Designing a minibinder against sensory transduction protein regX3

The target is sensory transduction protein regX3, from Alphaproteobacteria.

Target sequence: MIVHIVEDDRAVADALYIVLGELGYLPTVYSDGETFLAEATVSAKDIVLLDLGLPGMSGVDVAHQLNSRASAPRIIAISGKTRAGLNRHLRDLPDMPLLRKPLSMEALAEAVA

Starting binder sequence: MSPMEELSEAASKFLKGEIKALPFLKKAVDLVKKEGADAEEVLERVRRIMRERGRDPKRTIGILKFFLY

Predicted starting complex, target first:
Amino acid sequence: MIVHIVEDDRAVADALYIVLGELGYLPTVYSDGETFLAEATVSAKDIVLLDLGLPGMSGVDVAHQLNSRASAPRIIAISGKTRAGLNRHLRDLPDMPLLRKPLSMEALAEAVA
Amino acid sequence: MSPMEELSEAASKFLKGEIKALPFLKKAVDLVKKEGADAEEVLERVRRIMRERGRDPKRTIGILKFFLY
């Protein structure tokens, strides 16, 4: 199963890549939302692990574009903010799991399962 | 064996290819989060072990920091 990691912080991307790979997923990393949307082939069976704090195009904008597709993938958000702090920006999106930093290895494994 | 000695053994096994990265990383994180060890002390121990074996610790330290901070 492919997990698309959209994350600009190299250390965060490395951490996610290694853990997900060892859990048996096929991780792929994109450093920004624009490149991800332009270059990724995302199927409905894939998971998108999305940092909402991206520079440039925000993670919320990326989530909106993914969910506008006829067959949206499963999105898991990563944020330093609570769901309440993001609620206005997420209003028109389906509920998605939110993983708060600092990230638990166990929470990550459960979210992608 | 002390918790820090167990970490050193796990790091050595990982660097020798005897265990994968995840068991080693989890041992280090659990030492801080579950057993109350000082995070900077754990990071410095990992740094030292990797340098002793001629390995650049930067990537591993960055990964550990992500899960600790």
């Amino acid at each position: 199963m492919i997990v698309h990691i959209v994350e600009d912080d190299r250390a965060v991307a490395d951490a996610l890549y290694i853990v997900l790979g060892e859990l048996g997923y096929l991780p792929t990393v994109y450093s920004d939302g624009e490149t991800f949307l332009a270059e990724a082939t995302v199927s409905a069976k894939d998971i998108v692990l999305l940092d909402l704090g991206l520079p440039g195009m925000s993670g919320v904008d990326v989530a909106h574009q993914l969910n506008s597709r006829a067959s949206a993938p499963r999105i898991i958000a990563i944020s330093g903010k609570t769901r309440a702090g993001l609620n206005r920006h997420l209003r028109d999106l389906p509920d998605m799991p939110l993983l708060r930093k600092p990230l638990s290895m166990e929470a990550l494994a459960e979210a992608v399962a | 064996m002390s918790p820090m000695e167990e970490l050193s053994e796990a790091a050595s096994k990982f660097l020798k290819g005897e265990i994968k990265a995840l068991p080693f990383l989890k041992k280090a994180v659990d030492l801080v989060k579950k057993e109350g060890a000082d995070a900077e002390e754990v990071l410095e121990r990992v740094r030292r072990i990797m340098r002793e074996r001629g390995r650049d610790p930067k990537r591993t330290i960055g990964i550990l920091k992500f899960f600790l901070y």

All structures and binding effects described here are computed predictions, and none has been measured.

1. Problem: Is predicted binding to the target preserved, improved, or reduced following the binder change L22A? Solution: Greatly reduced. Binder L22, in helix 2, rests against target V19 and E22 and hydrogen-bonds to E22 through its backbone. With alanine there, no reliable bound arrangement emerges. Alanine keeps the backbone group, so this particular design probably depends on the packing of the larger side chain. The starting design remains the incumbent.

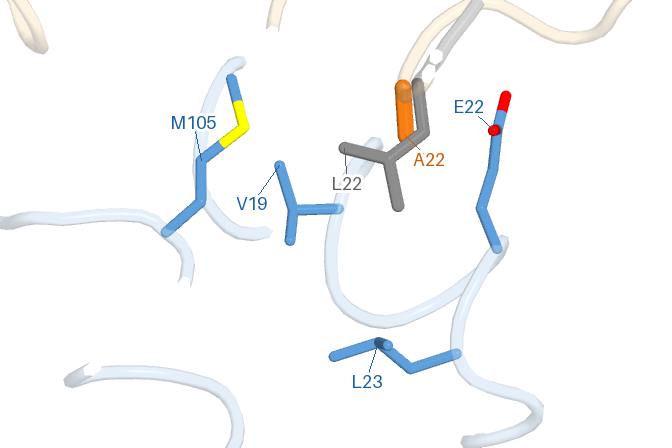
L22A beside target V19, E22, L23 and M105, with the old side chain in gray, the new one in orange and target residues in blue. Dashes in these pictures mark polar contacts in a single prediction; a bond that most other predictions lack is treated as absent in the text.

2. Problem: Should F67W be considered a predicted downgrade from the incumbent? Solution: No, a large upgrade. Binder F67, in helix 4, lies against a nonpolar patch formed by target A15, V19, L103 and M105. Tryptophan keeps these contacts and also reaches target S104 and L108, suggesting that its larger ring fills the patch more completely. The F67W design becomes the incumbent.

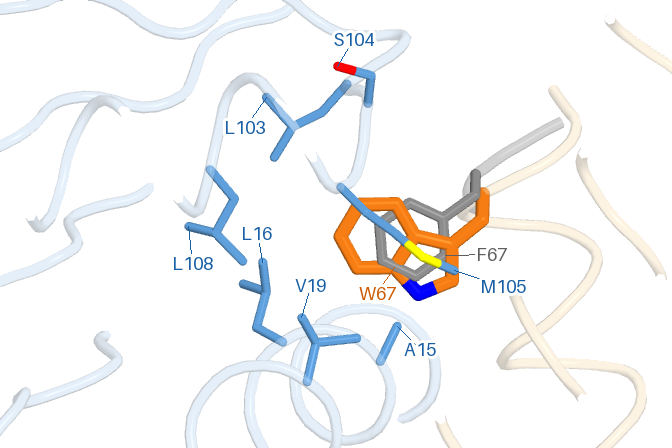
F67W among target A15, V19, L103, S104, M105 and L108.

3. Problem: What is the verdict on L22Y/W67F: tighter, looser, or the same predicted binding? Solution: Much looser. Tyrosine replaces the leucine beside target V19 and E22, binder position 67 returns to its smaller ring, and the binder can no longer be placed with confidence. Giving up tryptophan plausibly contributes, given step 2, but this step alone cannot separate the changes. Neither is kept.

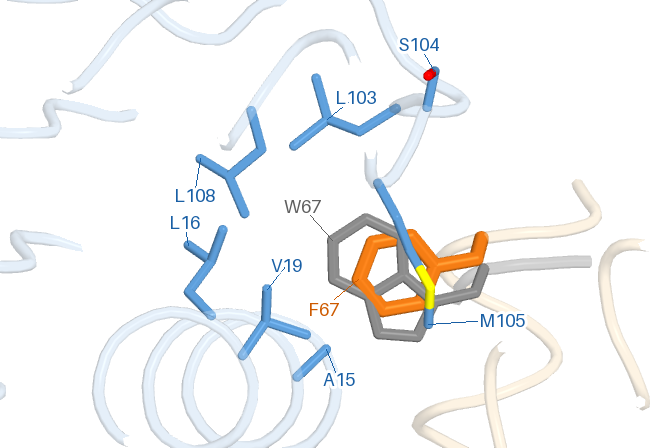
The W67F change, with target A15, V19, L103, M105 and L108.

4. Problem: Does W67S make the modelled binder–target association less stable? Solution: Yes, far less stable. Binder W67 spans the surface from target A15 and V19 to L103, M105 and L108, whereas the serine variant has no dependable docking position. A small polar side chain presumably leaves this greasy patch uncovered. W67 stays.

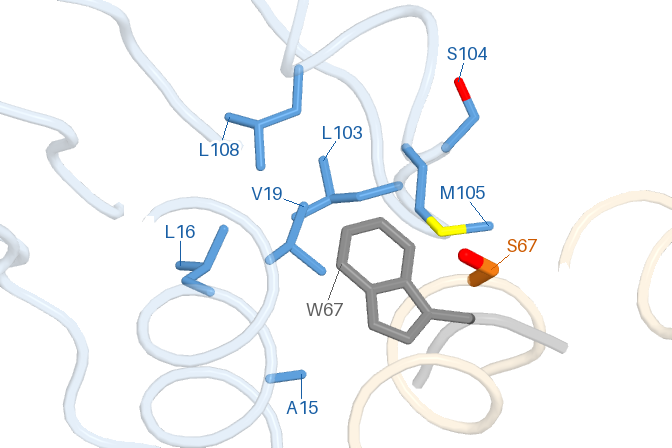
W67S facing target A15, V19, L103, M105 and L108.

5. Problem: Could K20N/F66Y boost the binder's predicted affinity for the target? Solution: No, it likely reduces binding sharply. In the incumbent, loop residue K20 leans on target E22, and F66 in helix 4 meets target V12, A15, L16 and L103. The variant yields no trustworthy complex. A hydroxyl among nonpolar groups could be costly, as could shortening the lysine, but neither change is isolated. The incumbent stands.

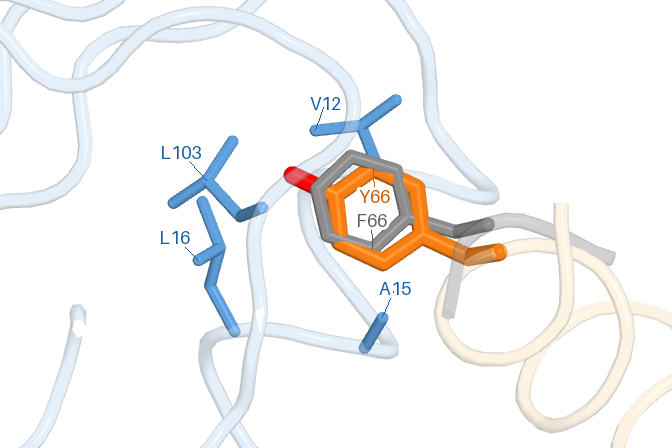
The F66Y change, with target V12, A15, L16 and L103.

6. Problem: Is computed binding preserved, improved, or reduced following L22Y? Solution: Roughly preserved. Tyrosine still covers target V19 and E22, and binder L25 gains contact with target I18. However, target E22 loses its backbone hydrogen bonds from binder positions 21 and 22 and its contact with binder K20, while binder W67 slips off target L108. Tyrosine's tolerance here implicates the loss of W67 in step 3. The incumbent keeps L22.

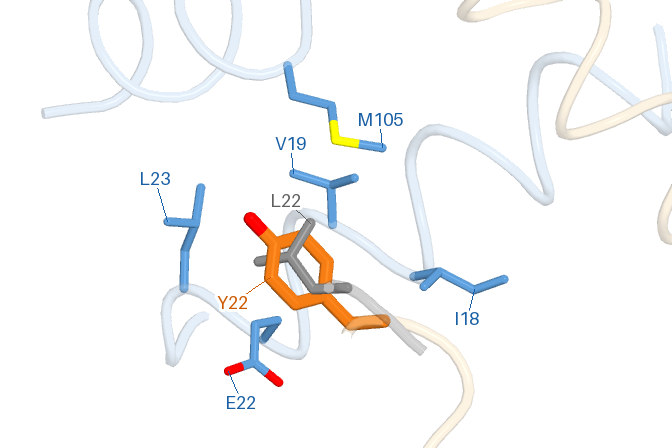
L22Y near target I18, V19, E22 and M105.

7. Problem: Should L25W count as a downgrade from the incumbent in predicted binding? Solution: Yes, a large downgrade. Binder L25, in helix 2, only grazes target I18 and M105. Tryptophan presses against both and against target V19, and binder L22 gains contact with M105, but binder W67 loses target L108. The bulky ring may disturb how W67 sits, although that same loss is tolerated in step 6, so the contacts leave the drop largely unexplained. The change is discarded.

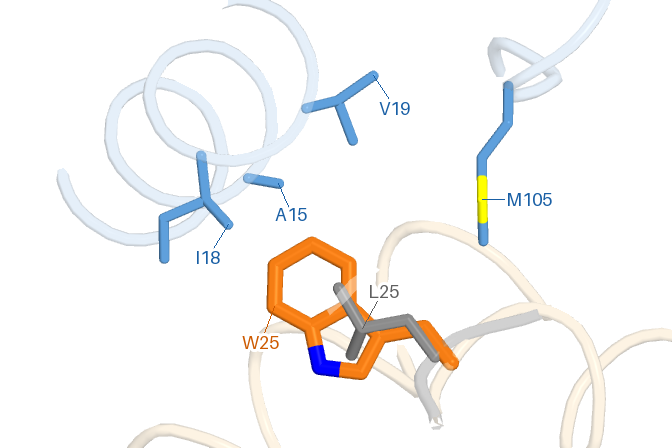
L25W alongside target A15, I18, V19 and M105.

8. Problem: Is K26Q/F66L expected to give tighter, looser, or the same binding? Solution: Much looser. Glutamine removes the charge with which binder K26, in helix 2, forms a salt bridge to target E106. Leucine replaces the ring lying against target V12, A15, L16 and L103. No convincing bound structure results, and either change or both could be responsible. Neither is carried forward.

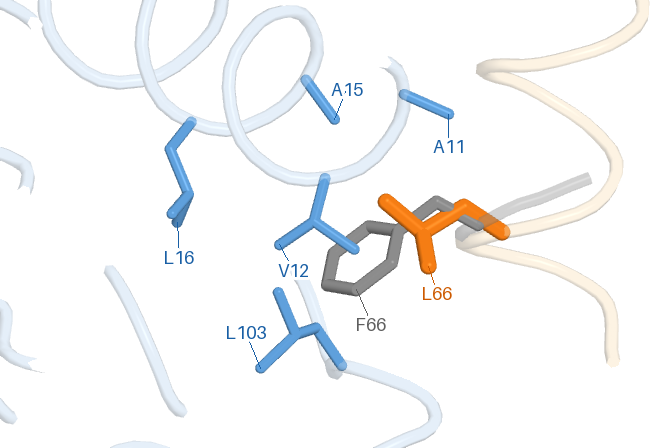
The F66L change, with target A11, V12, A15, L16 and L103.

9. Problem: Does R53F/F66A make the computed association less stable? Solution: No, it becomes more stable. Binder position 53, in helix 3, has no persistent target contact before or after. A66 retains only target V12 from the old ring's contacts, and binder W67 loses target L108. Meanwhile binder helix 2 engages: V29 meets target M105, K33 hydrogen-bonds to the backbone of target L103, and K34 forms a salt bridge with target E106. A smaller residue at 66 may let the binder settle differently, but an indirect effect of F53 cannot be excluded. Both changes enter the incumbent.

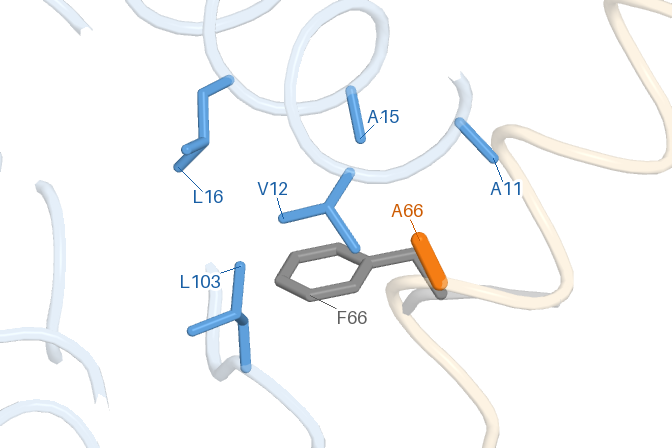
The F66A change, with target A11, V12, A15, L16 and L103.

10. Problem: Could L22K raise the binder's modelled affinity? Solution: No, it likely weakens binding greatly. The leucine's contacts with target V19 and E22 give way to a complex too uncertain to interpret. Lysine might seem a natural partner for that glutamate, but its charge may be poorly accommodated so close to nonpolar target V19. L22 is retained.

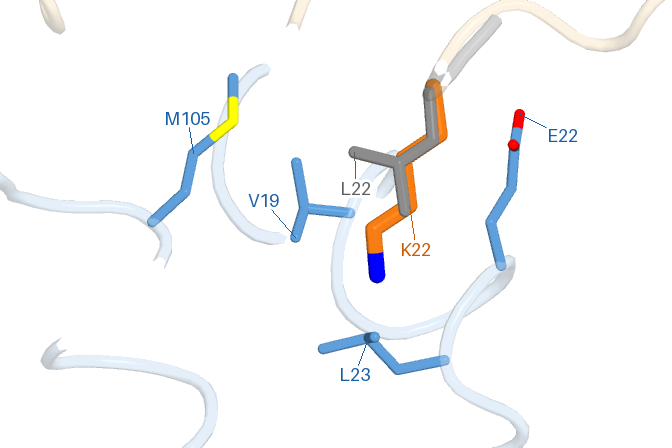
L22K laid onto the earlier design's pose, beside target V19, E22, L23 and M105.

11. Problem: Is predicted binding preserved, improved, or reduced following L25H? Solution: Improved. Like leucine, histidine only brushes target I18 and M105, and the one other difference is that binder L22 loses contact with target V19. These contacts do not explain the gain. A moderately sized, more polar residue may simply suit this marginal position. H25 joins the incumbent.

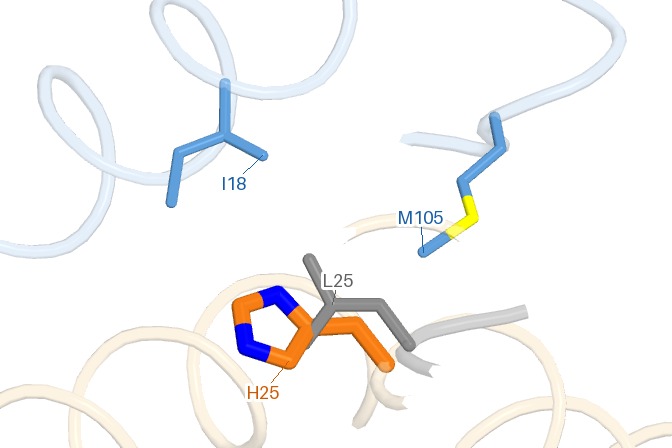
L25H next to target I18 and M105.

12. Problem: Is L22I/A66Y a predicted downgrade from the incumbent? Solution: Yes, a large one. Binder I22 keeps the backbone hydrogen bond and packing with target E22 but touches target V19 in place of M105. At binder position 66, contact shifts from target A11 and V12 to V12 and A15, and binder R59 gains packing against target D14. Binder K26 and V29 both lose target M105, while binder D30 moves away from the like charge of target E106. This suggests that helix 2 pulls away, though neither change can be blamed alone. Both are dropped.

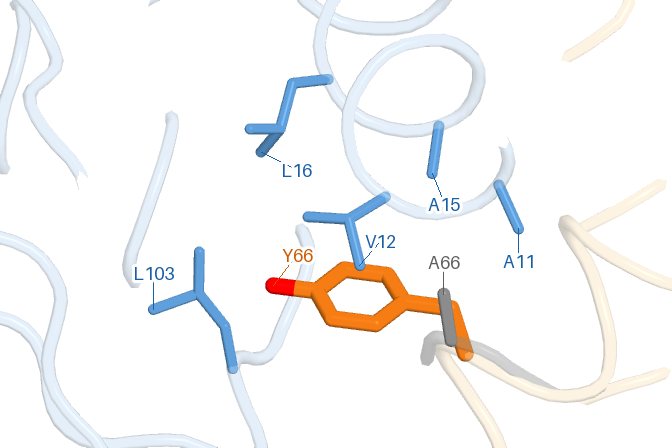
The A66Y change, with target A11, V12, A15, L16 and L103.

13. Problem: What is the verdict on L22A in the present incumbent: tighter, looser, or the same computed binding? Solution: About the same. Alanine loses the leucine's contact with target M105 but still touches target E22 and keeps the backbone hydrogen bond to it. The contrast with step 1 suggests that the changes acquired since then make the leucine side chain dispensable. The incumbent is unchanged.

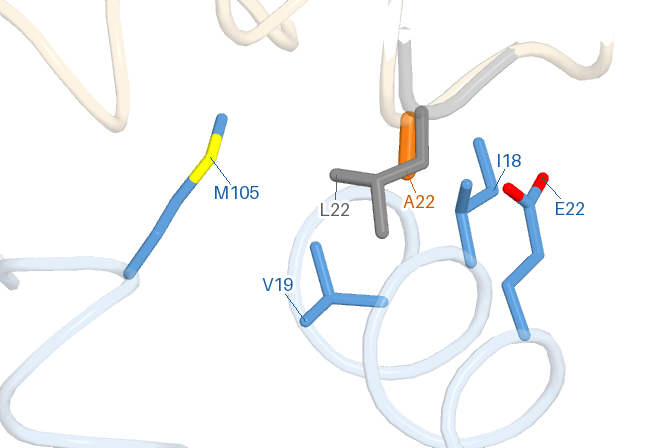
L22A near target I18, V19, E22 and M105.

14. Problem: Does H25A/W67F make the predicted association less stable? Solution: Yes, less stable. Binder A25 loses the faint contact with target I18, and F67 holds target A15, V19, L103 and M105 but not S104. The backbone of target L103 now hydrogen-bonds to the backbone of binder A66 instead of to binder K33. A cost from the smaller ring would agree with step 2, although H25A may also contribute. H25 and W67 stay.

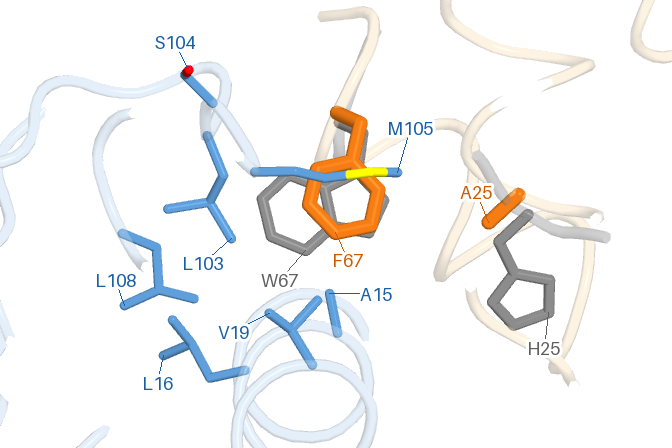
W67F and H25A, with target A15, V19, L103, S104 and M105.

15. Problem: Could K26W boost the binder's computed affinity? Solution: No, it likely reduces binding. Binder K26 lies along target M105 and forms a salt bridge with target E106. Tryptophan touches both residues but has no charge to offer, so the lost ion pair is the probable cost. The incumbent keeps K26.

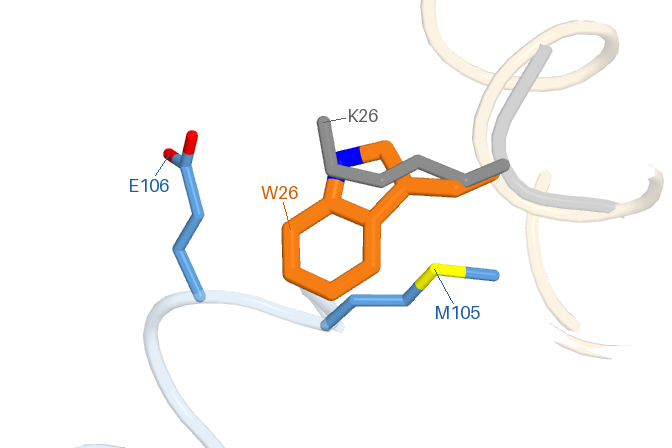
K26W beside target M105 and E106.

16. Problem: Is modelled binding preserved, improved, or reduced following G62D? Solution: Essentially preserved. Binder G62, in helix 4, makes only glancing contact with target A11, and aspartate does likewise. The position appears peripheral enough to accept a charge without much gain or penalty. The change is not adopted.

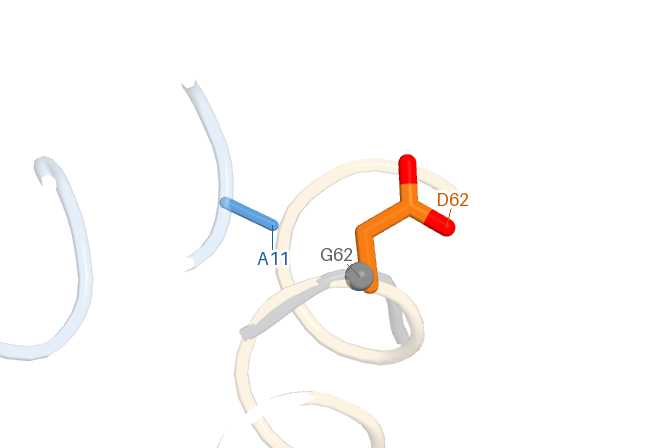
G62D next to target A11.

17. Problem: Should I63W/Y69S be considered a predicted downgrade from the incumbent? Solution: Yes, a severe downgrade. Binder I63, in helix 4, sits against target D14 and A15, while Y69, in the terminal loop, just skims target P102. The variant finds no well-defined place on the target. Crowding by tryptophan is a plausible cause, but the effect of losing the tyrosine is not separated from it. Neither change is kept.

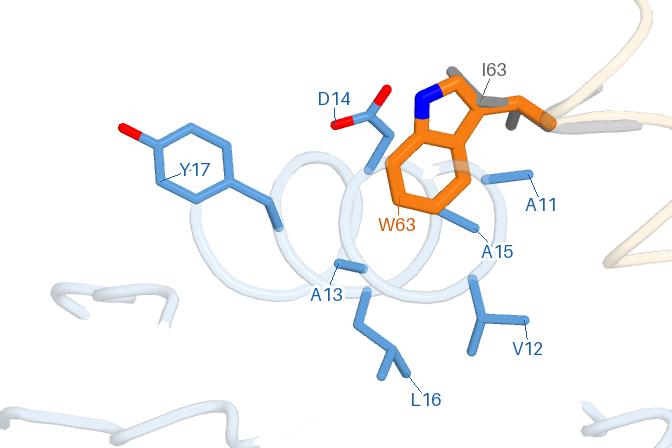
I63W laid onto the earlier design's pose, with target residues A11 through Y17.

18. Problem: Is A21G expected to give tighter, looser, or the same binding? Solution: Looser. Binder A21, at the start of helix 2, hydrogen-bonds through its backbone to target E22. Glycine keeps that bond, and binder H25 gains packing against target I18, so the contacts do not account for the decline. Glycine's flexibility may destabilize the start of the helix. A21 stays.

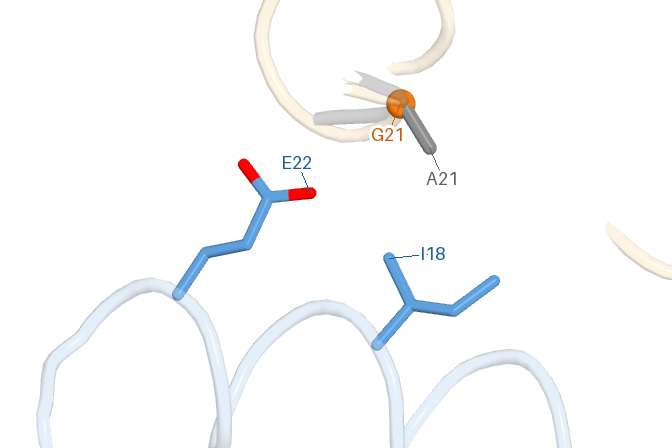
A21G near target I18 and E22.

19. Problem: Does I63F/W67N make the modelled association less stable? Solution: Yes, far less stable. A ring replaces the isoleucine against target D14 and A15, and a small polar amide replaces the tryptophan covering target A15, V19, L103, S104 and M105. No credible complex remains. Losing the tryptophan could be enough, judging by step 4, though I63F may add to the damage. The incumbent stands.

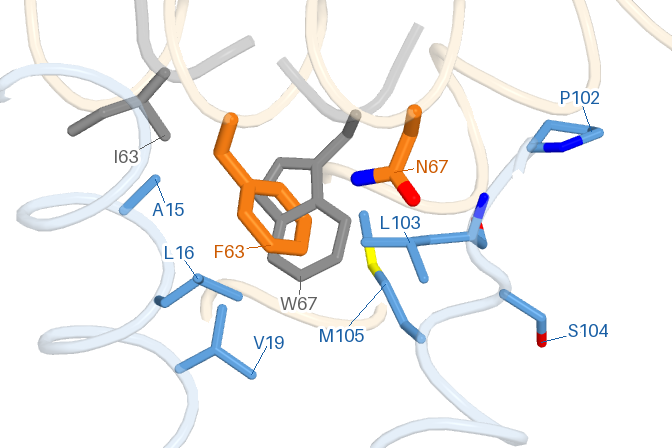
W67N and I63F, with target A15, V19, P102, L103 and M105.

The best design overall is the incumbent from step 11. It carries L25H/R53F/F66A/F67W, has a confidently modelled interface, and is predicted to bind far better than the starting design.

Final binder sequence: MSPMEELSEAASKFLKGEIKALPFHKKAVDLVKKEGADAEEVLERVRRIMREFGRDPKRTIGILKAWLY

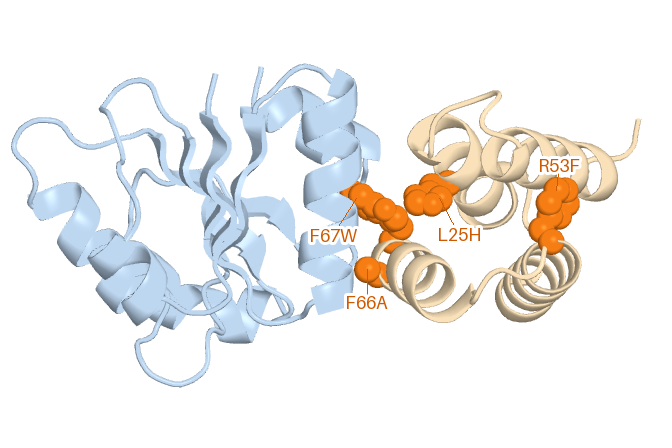
The whole final complex, with the target in pale blue, the binder in pale orange and the side chains that differ from the start as orange spheres.

Against this target, the predictions favor above all a large aromatic side chain at binder position 67, covering the patch around target A15, V19, L103 and M105. Tryptophan does better there than phenylalanine. Along the same binder helix, the favored design has I63 against target D14 and A15, R59 paired with target D14, and a small alanine at 66, whose benefit is seen only together with R53F.

On binder helix 2, the predictions favor positive charge facing target E106, supplied by K26 and K34, with V29 against target M105 and K33 bonded to the backbone of target L103. The backbone at binder positions 21 and 22 holds target E22, and alanine is preferred to glycine at 21. Binder position 22 accepts leucine or, depending on the rest of the design, tyrosine or alanine. Histidine is preferred at binder position 25, and peripheral position 62 tolerates aspartate.

The predictions argue against a small polar residue at binder position 67, lysine at 22, and tryptophan at 25 or 26, even where it adds contact. Aromatic residues at 63 and tyrosine or leucine at 66 also deserve caution, although each fares poorly only in variants that carry a second change and none is tested alone.